The target is a bacterial RNA methyltransferase.

Target sequence: MVQRIAALLPDAEQRRMFGGRAFFADGNMLVCVRKDESLMVRVGAADYEAALAEPGVGPCDGTGRPMRGWVVVRPASLEGDALAHWVGRASAFVATLPPK

Starting binder: MEEAKRALLREVRRIVSPEDAERARRIIDAMLAQGADPALIEFFIAYALKLVARYAKGDEKARSELRETLSNFARPYLGE

Every structure here comes from a model, and every effect on binding is predicted from those structures rather than measured.

## Leu40Ile

We begin with Leu40Ile, in the binder's third helix, which is predicted to impair binding. Leucine lies against the target's Met17, Phe18 and Phe24, whereas isoleucine loses Phe18. The two are equally hydrophobic, so shape is the likely issue: isoleucine branches closer to the backbone. The starting design remains our reference, the best design so far.

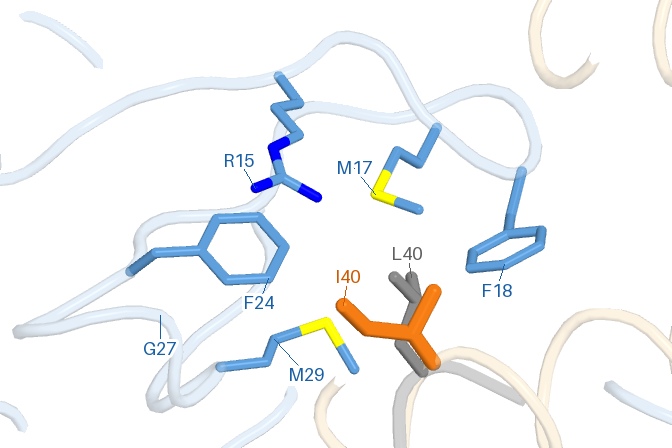
Leu40Ile near target Met17, Phe18 and Phe24, with the old side chain in gray, the new one in orange and target residues in blue. Here and below, any dashes link polar atoms that lie close in one sampled model; the text follows the consensus of the predictions, so the two can differ.

## Ala39Asp and Phe43Tyr

Together, Ala39Asp and Phe43Tyr are predicted to destabilize the complex severely. Both sit in helix 3. Position 39 trades the target's Trp70 for Met67, while the ring at 43 loses Met29 and Trp70 and meets Gly62. The whole binder shifts, and this mutant alone cannot tell us which substitution is responsible. We keep neither.

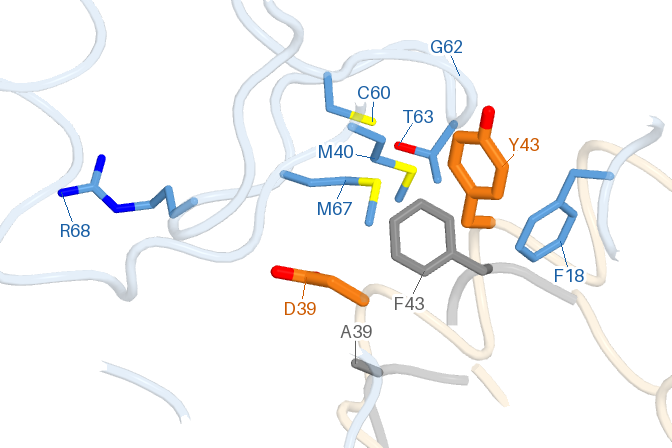
Phe43Tyr and Ala39Asp, with target Phe18, Met40, Gly62 and Met67.

## Ala39Asp and Asn72Asp

Pair Ala39Asp with Asn72Asp, and the mutant is predicted to improve binding. Where alanine simply touched the target's Trp70, Asp39 hydrogen-bonds to it and forms a salt bridge with target Arg42. In helix 4, Asn72 had no lasting partner, but Asp72 pairs with target Arg16. Both acids find a positive charge, though we cannot divide the credit. This becomes the reference.

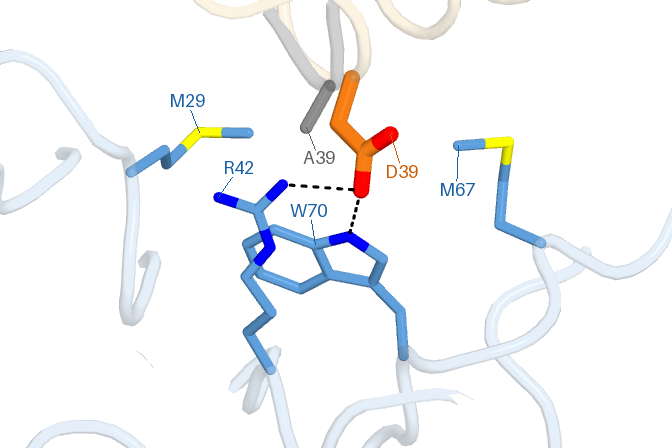
Ala39Asp beside target Arg42 and Trp70.

## Asp37Tyr and Glu42Arg

Next come Asp37Tyr and Glu42Arg, which are predicted to impair binding greatly. In the reference, the binder's loop residue Asp37 touches target Asn28, hydrogen-bonds to the Met29 backbone and pairs with Arg42. The binder's Glu42 pairs with target Arg65. Removing both acids plausibly costs those salt bridges, but the mutant cannot be placed reliably, so its contacts are unknown. The reference stands.

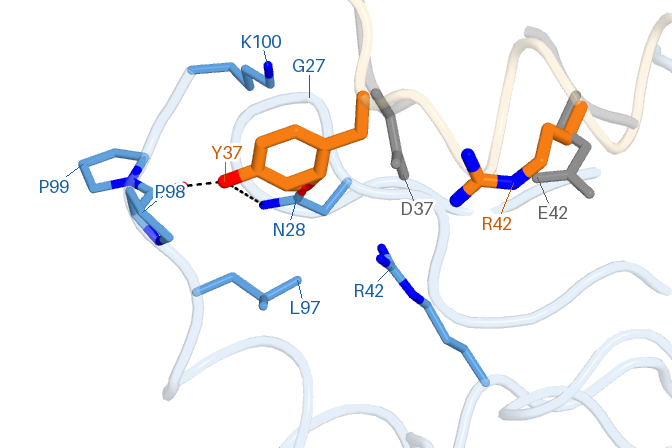
Asp37Tyr and Glu42Arg, with target Asn28, Arg42 and Lys100.

## Phe43Tyr

On its own, Phe43Tyr is predicted to destabilize the complex sharply. Phenylalanine occupies a hydrophobic pocket made of the target's Phe18, Met29, Met40, Cys60, Met67 and Trp70. Tyrosine again loses Met29 and Trp70, and the binder's Asp39 loses its salt bridge. The pocket probably accommodates the polar hydroxyl poorly, which could also account for the earlier double mutant. Phenylalanine stays.

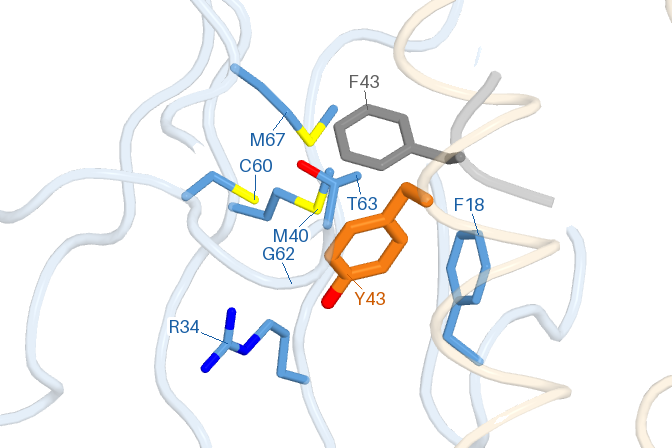
Phe43Tyr among target Phe18, Met40, Cys60 and Met67.

## Phe43Tyr and Tyr47Trp

Combining Phe43Tyr with Tyr47Trp is also predicted to impair binding heavily. Tryptophan, a helical turn along, rests against target Phe18 just as tyrosine did, and finds no new partner. Tyr43 shows the same losses as before, so we learn little about tryptophan except that it offers no rescue. Both are dropped.

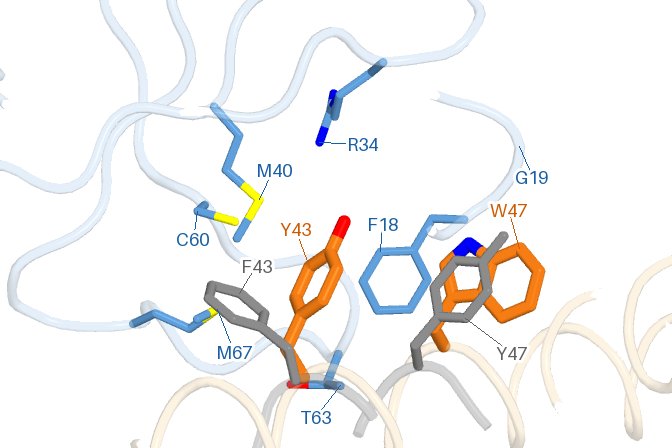
Phe43Tyr and Tyr47Trp, with target Phe18, Met40 and Met67.

## Phe43Met and Phe73Ser

With Phe43Met and Phe73Ser, predicted binding is essentially unchanged. Methionine, flexible and nonpolar, keeps the pocket contacts apart from target Cys60. In helix 4, Phe73 covered target Met17 and Phe18, whereas serine only grazes Met17. The binder's Phe44 now reaches Phe18 and may compensate. Neither ring appears indispensable, although opposing effects could be cancelling. We keep the reference.

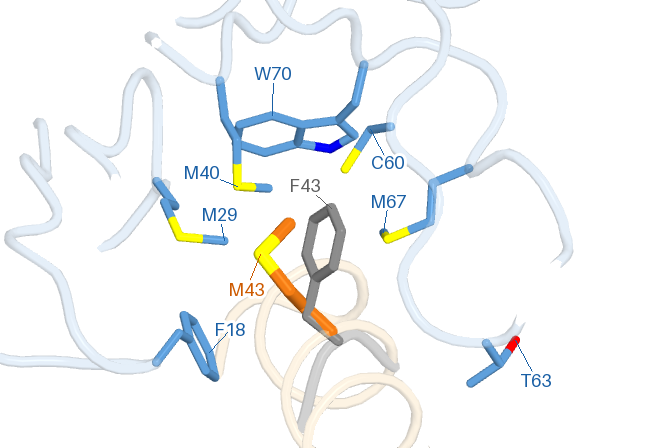
Phe43Met among target Phe18, Met29, Met40 and Trp70.

## Asp37Asn

Asp37Asn is predicted to destabilize the complex drastically. No trustworthy arrangement emerges, so we must reason from the old contacts. Asparagine is about the same size and can still form hydrogen bonds, but it cannot make a salt bridge with target Arg42. That suggests the charge matters in this loop, and Asp37 is retained.

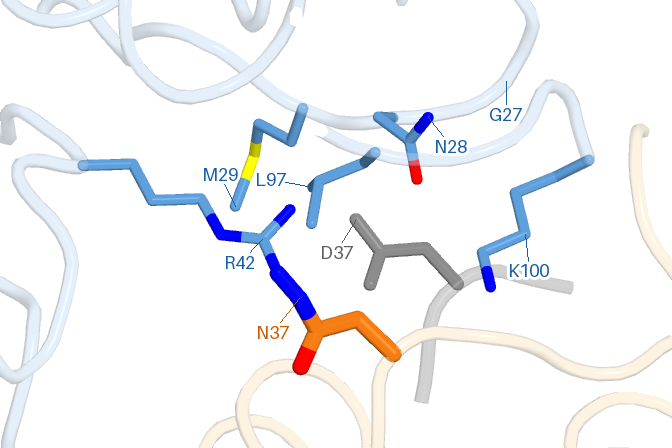
Asp37Asn near target Asn28, Met29 and Arg42.

## Asp72Leu

For Asp72Leu, the prediction is that binding is badly impaired. Aspartate lay against target Arg16 and paired with its charge, which leucine cannot do. The mutant's placement is too uncertain to read, but a polar partner seems to suit this site better than a greasy one. Asp72 stays.

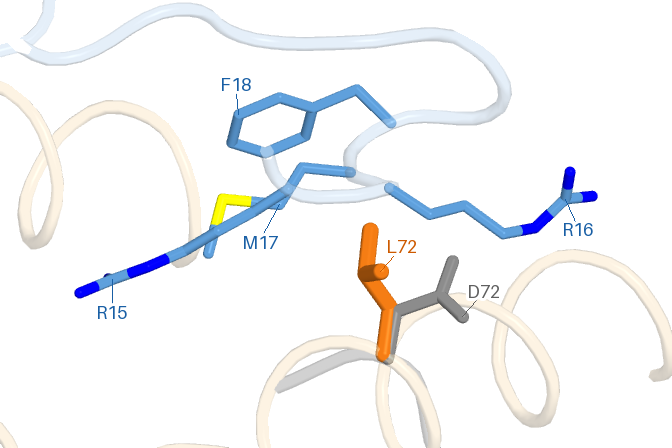
Asp72Leu, laid onto the earlier design's pose, beside target Arg15 and Arg16.

## Phe43Leu

Phe43Leu leaves the predicted stability of the complex about where it was. Leucine gives up the target's Met29 and Cys60 but holds Phe18, Met40, Met67 and Trp70. The binder's Asp37 loses its backbone hydrogen bond, as it did with tyrosine, so that loss alone hardly explains tyrosine's penalty. The pocket seems to care more about nonpolar character than about a ring. The reference is unchanged.

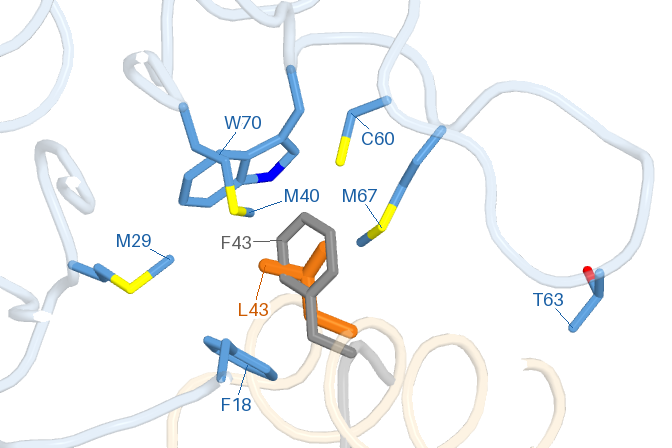
Phe43Leu among target Phe18, Met40, Met67 and Trp70.

## Asp37Gly and Phe73Trp

Asp37Gly with Phe73Trp is predicted to impair binding severely. Glycine removes the acid that faced target Arg42, while tryptophan adds bulk where phenylalanine met Met17 and Phe18. The model cannot settle on a placement. Given the asparagine result, losing Asp37 may be explanation enough, and Trp73 cannot be judged separately. Neither goes forward.

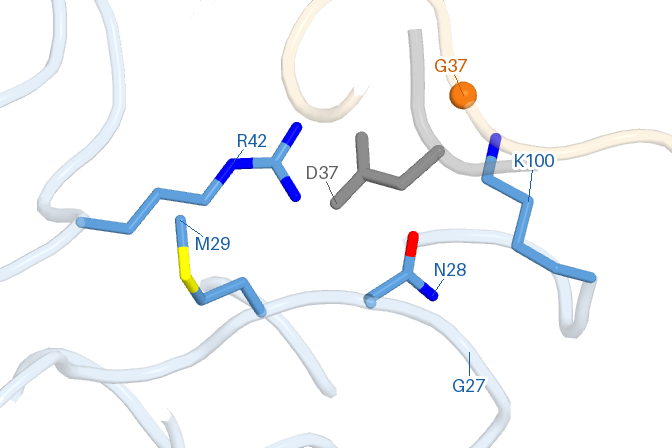
Asp37Gly near target Asn28, Met29 and Arg42.

## Glu42Lys and Pro76Ile

Glu42Lys and Pro76Ile together are predicted to stabilize the complex. The binder's Lys42 still touches target Met67 but gives up glutamate's salt bridge with Arg65. In helix 4, proline only brushed target Arg15 and Met17, and isoleucine sits firmly against both, although the binder's Tyr77 loses its hydrogen bond to Arg15. Closer hydrophobic contact may outweigh these losses, but neither substitution is tested alone. We carry both into the new reference.

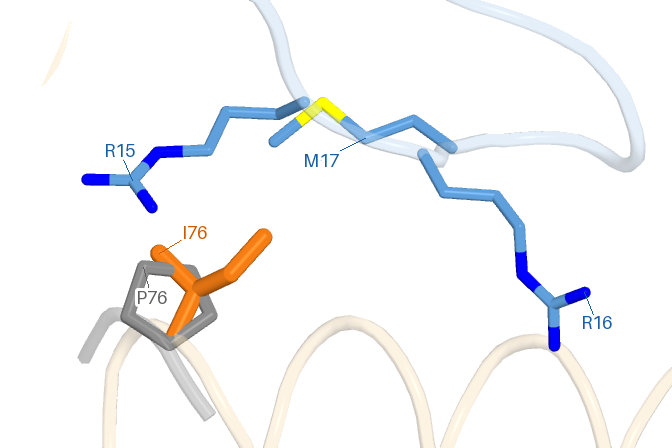
Pro76Ile beside target Arg15, Arg16 and Met17.

## Thr69Asn

Thr69Asn, also in helix 4, is predicted to improve binding. Threonine made no persistent contact with the target. Asparagine touches Phe18 and hydrogen-bonds to its backbone, presumably because its amide reaches farther than threonine's hydroxyl. Here the gain belongs to a single substitution, and the mutant becomes the reference.

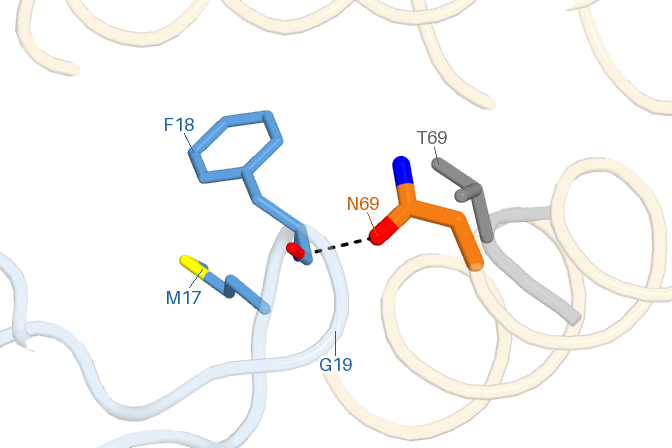
Thr69Asn beside target Met17, Phe18 and Gly19.

## Leu40Phe and Tyr47Leu

Making both Leu40Phe and Tyr47Leu is predicted to destabilize the complex greatly. Phe40 reaches target Arg15 but loses Phe18. Leu47 touches Met17 and Phe18, yet lacks the hydrogen bond that Tyr47 makes to the Phe18 backbone in this reference. The binder shifts, its Phe43 leaves target Phe18, and its Glu68 parts from target Arg16. New hydrophobic contacts apparently cannot make up for this, and we discard the pair.

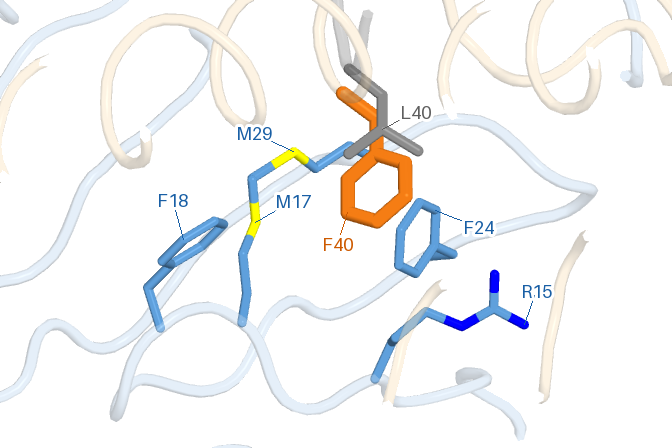
Leu40Phe among target Arg15, Met17, Phe18 and Phe24.

## Leu40Phe and Tyr47His

When Leu40Phe is joined by Tyr47His, a large impairment of binding is again predicted. Phe40 spreads toward target Arg15 and Ala22, and both it and the binder's Phe43 lose Phe18. His47 touches Phe18 without the backbone hydrogen bond. An oversized residue at 40 may be the common cause, but both mutants also remove Tyr47, so either change could be responsible. The reference holds.

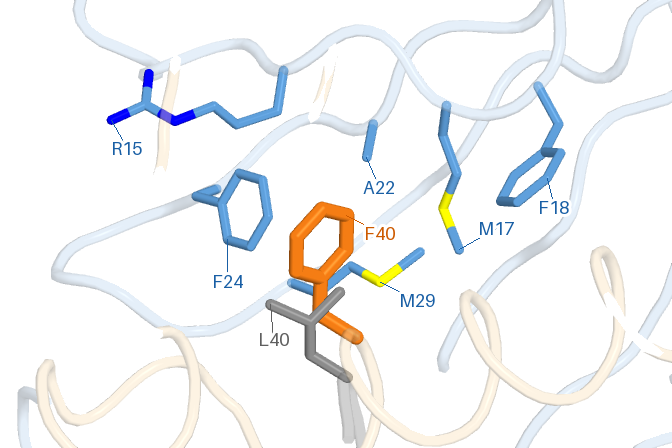
Leu40Phe among target Arg15, Phe18, Ala22 and Phe24.

## Asn69Tyr

Asn69Tyr is predicted to destabilize the complex markedly. The amide that bonded to the backbone of target Phe18 gives way to a bulky ring. Crowding is plausible, since the smaller threonine was tolerated, but there is no dependable structure to confirm it. We keep Asn69.

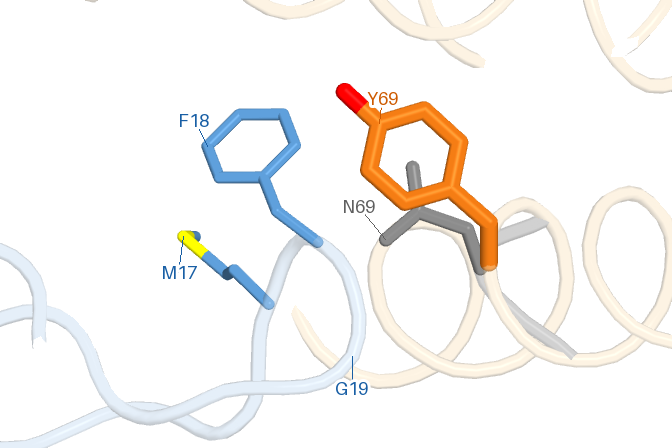
Asn69Tyr, laid onto the earlier design's pose, near target Met17, Phe18 and Gly19.

## What the target asks of a binder

The best design overall carries Ala39Asp, Glu42Lys, Thr69Asn, Asn72Asp and Pro76Ile. It has a confidently modelled interface and is predicted to bind far better than the starting design.

Final binder: MEEAKRALLREVRRIVSPEDAERARRIIDAMLAQGADPDLIKFFIAYALKLVARYAKGDEKARSELRENLSDFARIYLGE

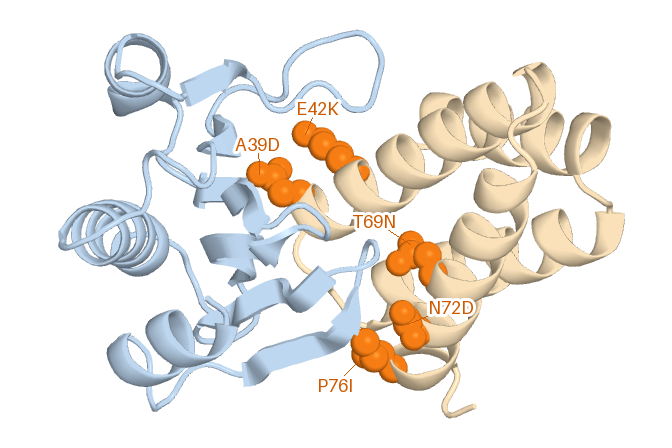
The final complex, with the target in pale blue, the binder in pale orange and side chains that differ from the start as orange spheres.

The predictions favor a hydrophobic center on helix 3. Binder position 40 does best with leucine, against the target's Met17, Phe18 and Phe24. Position 43 needs a nonpolar side chain for the pocket around target Met40, Met67 and Trp70, with phenylalanine, leucine and probably methionine all serving.

Around that center, they favor acids facing the target's arginines: Asp37 and Asp39 toward Arg42, and Glu68 and Asp72 toward Arg16. The binder's Tyr47 and Asn69 supply hydrogen bonds to the backbone of target Phe18, and Ile76 covers target Arg15 and Met17. Binder positions 42 and 73 seem more forgiving, though they were only changed in pairs.

The predictions argue against removing the acid at 37 or 72, and against tyrosine at 43 or 69. They also disfavor isoleucine at 40, as well as phenylalanine there combined with the loss of Tyr47.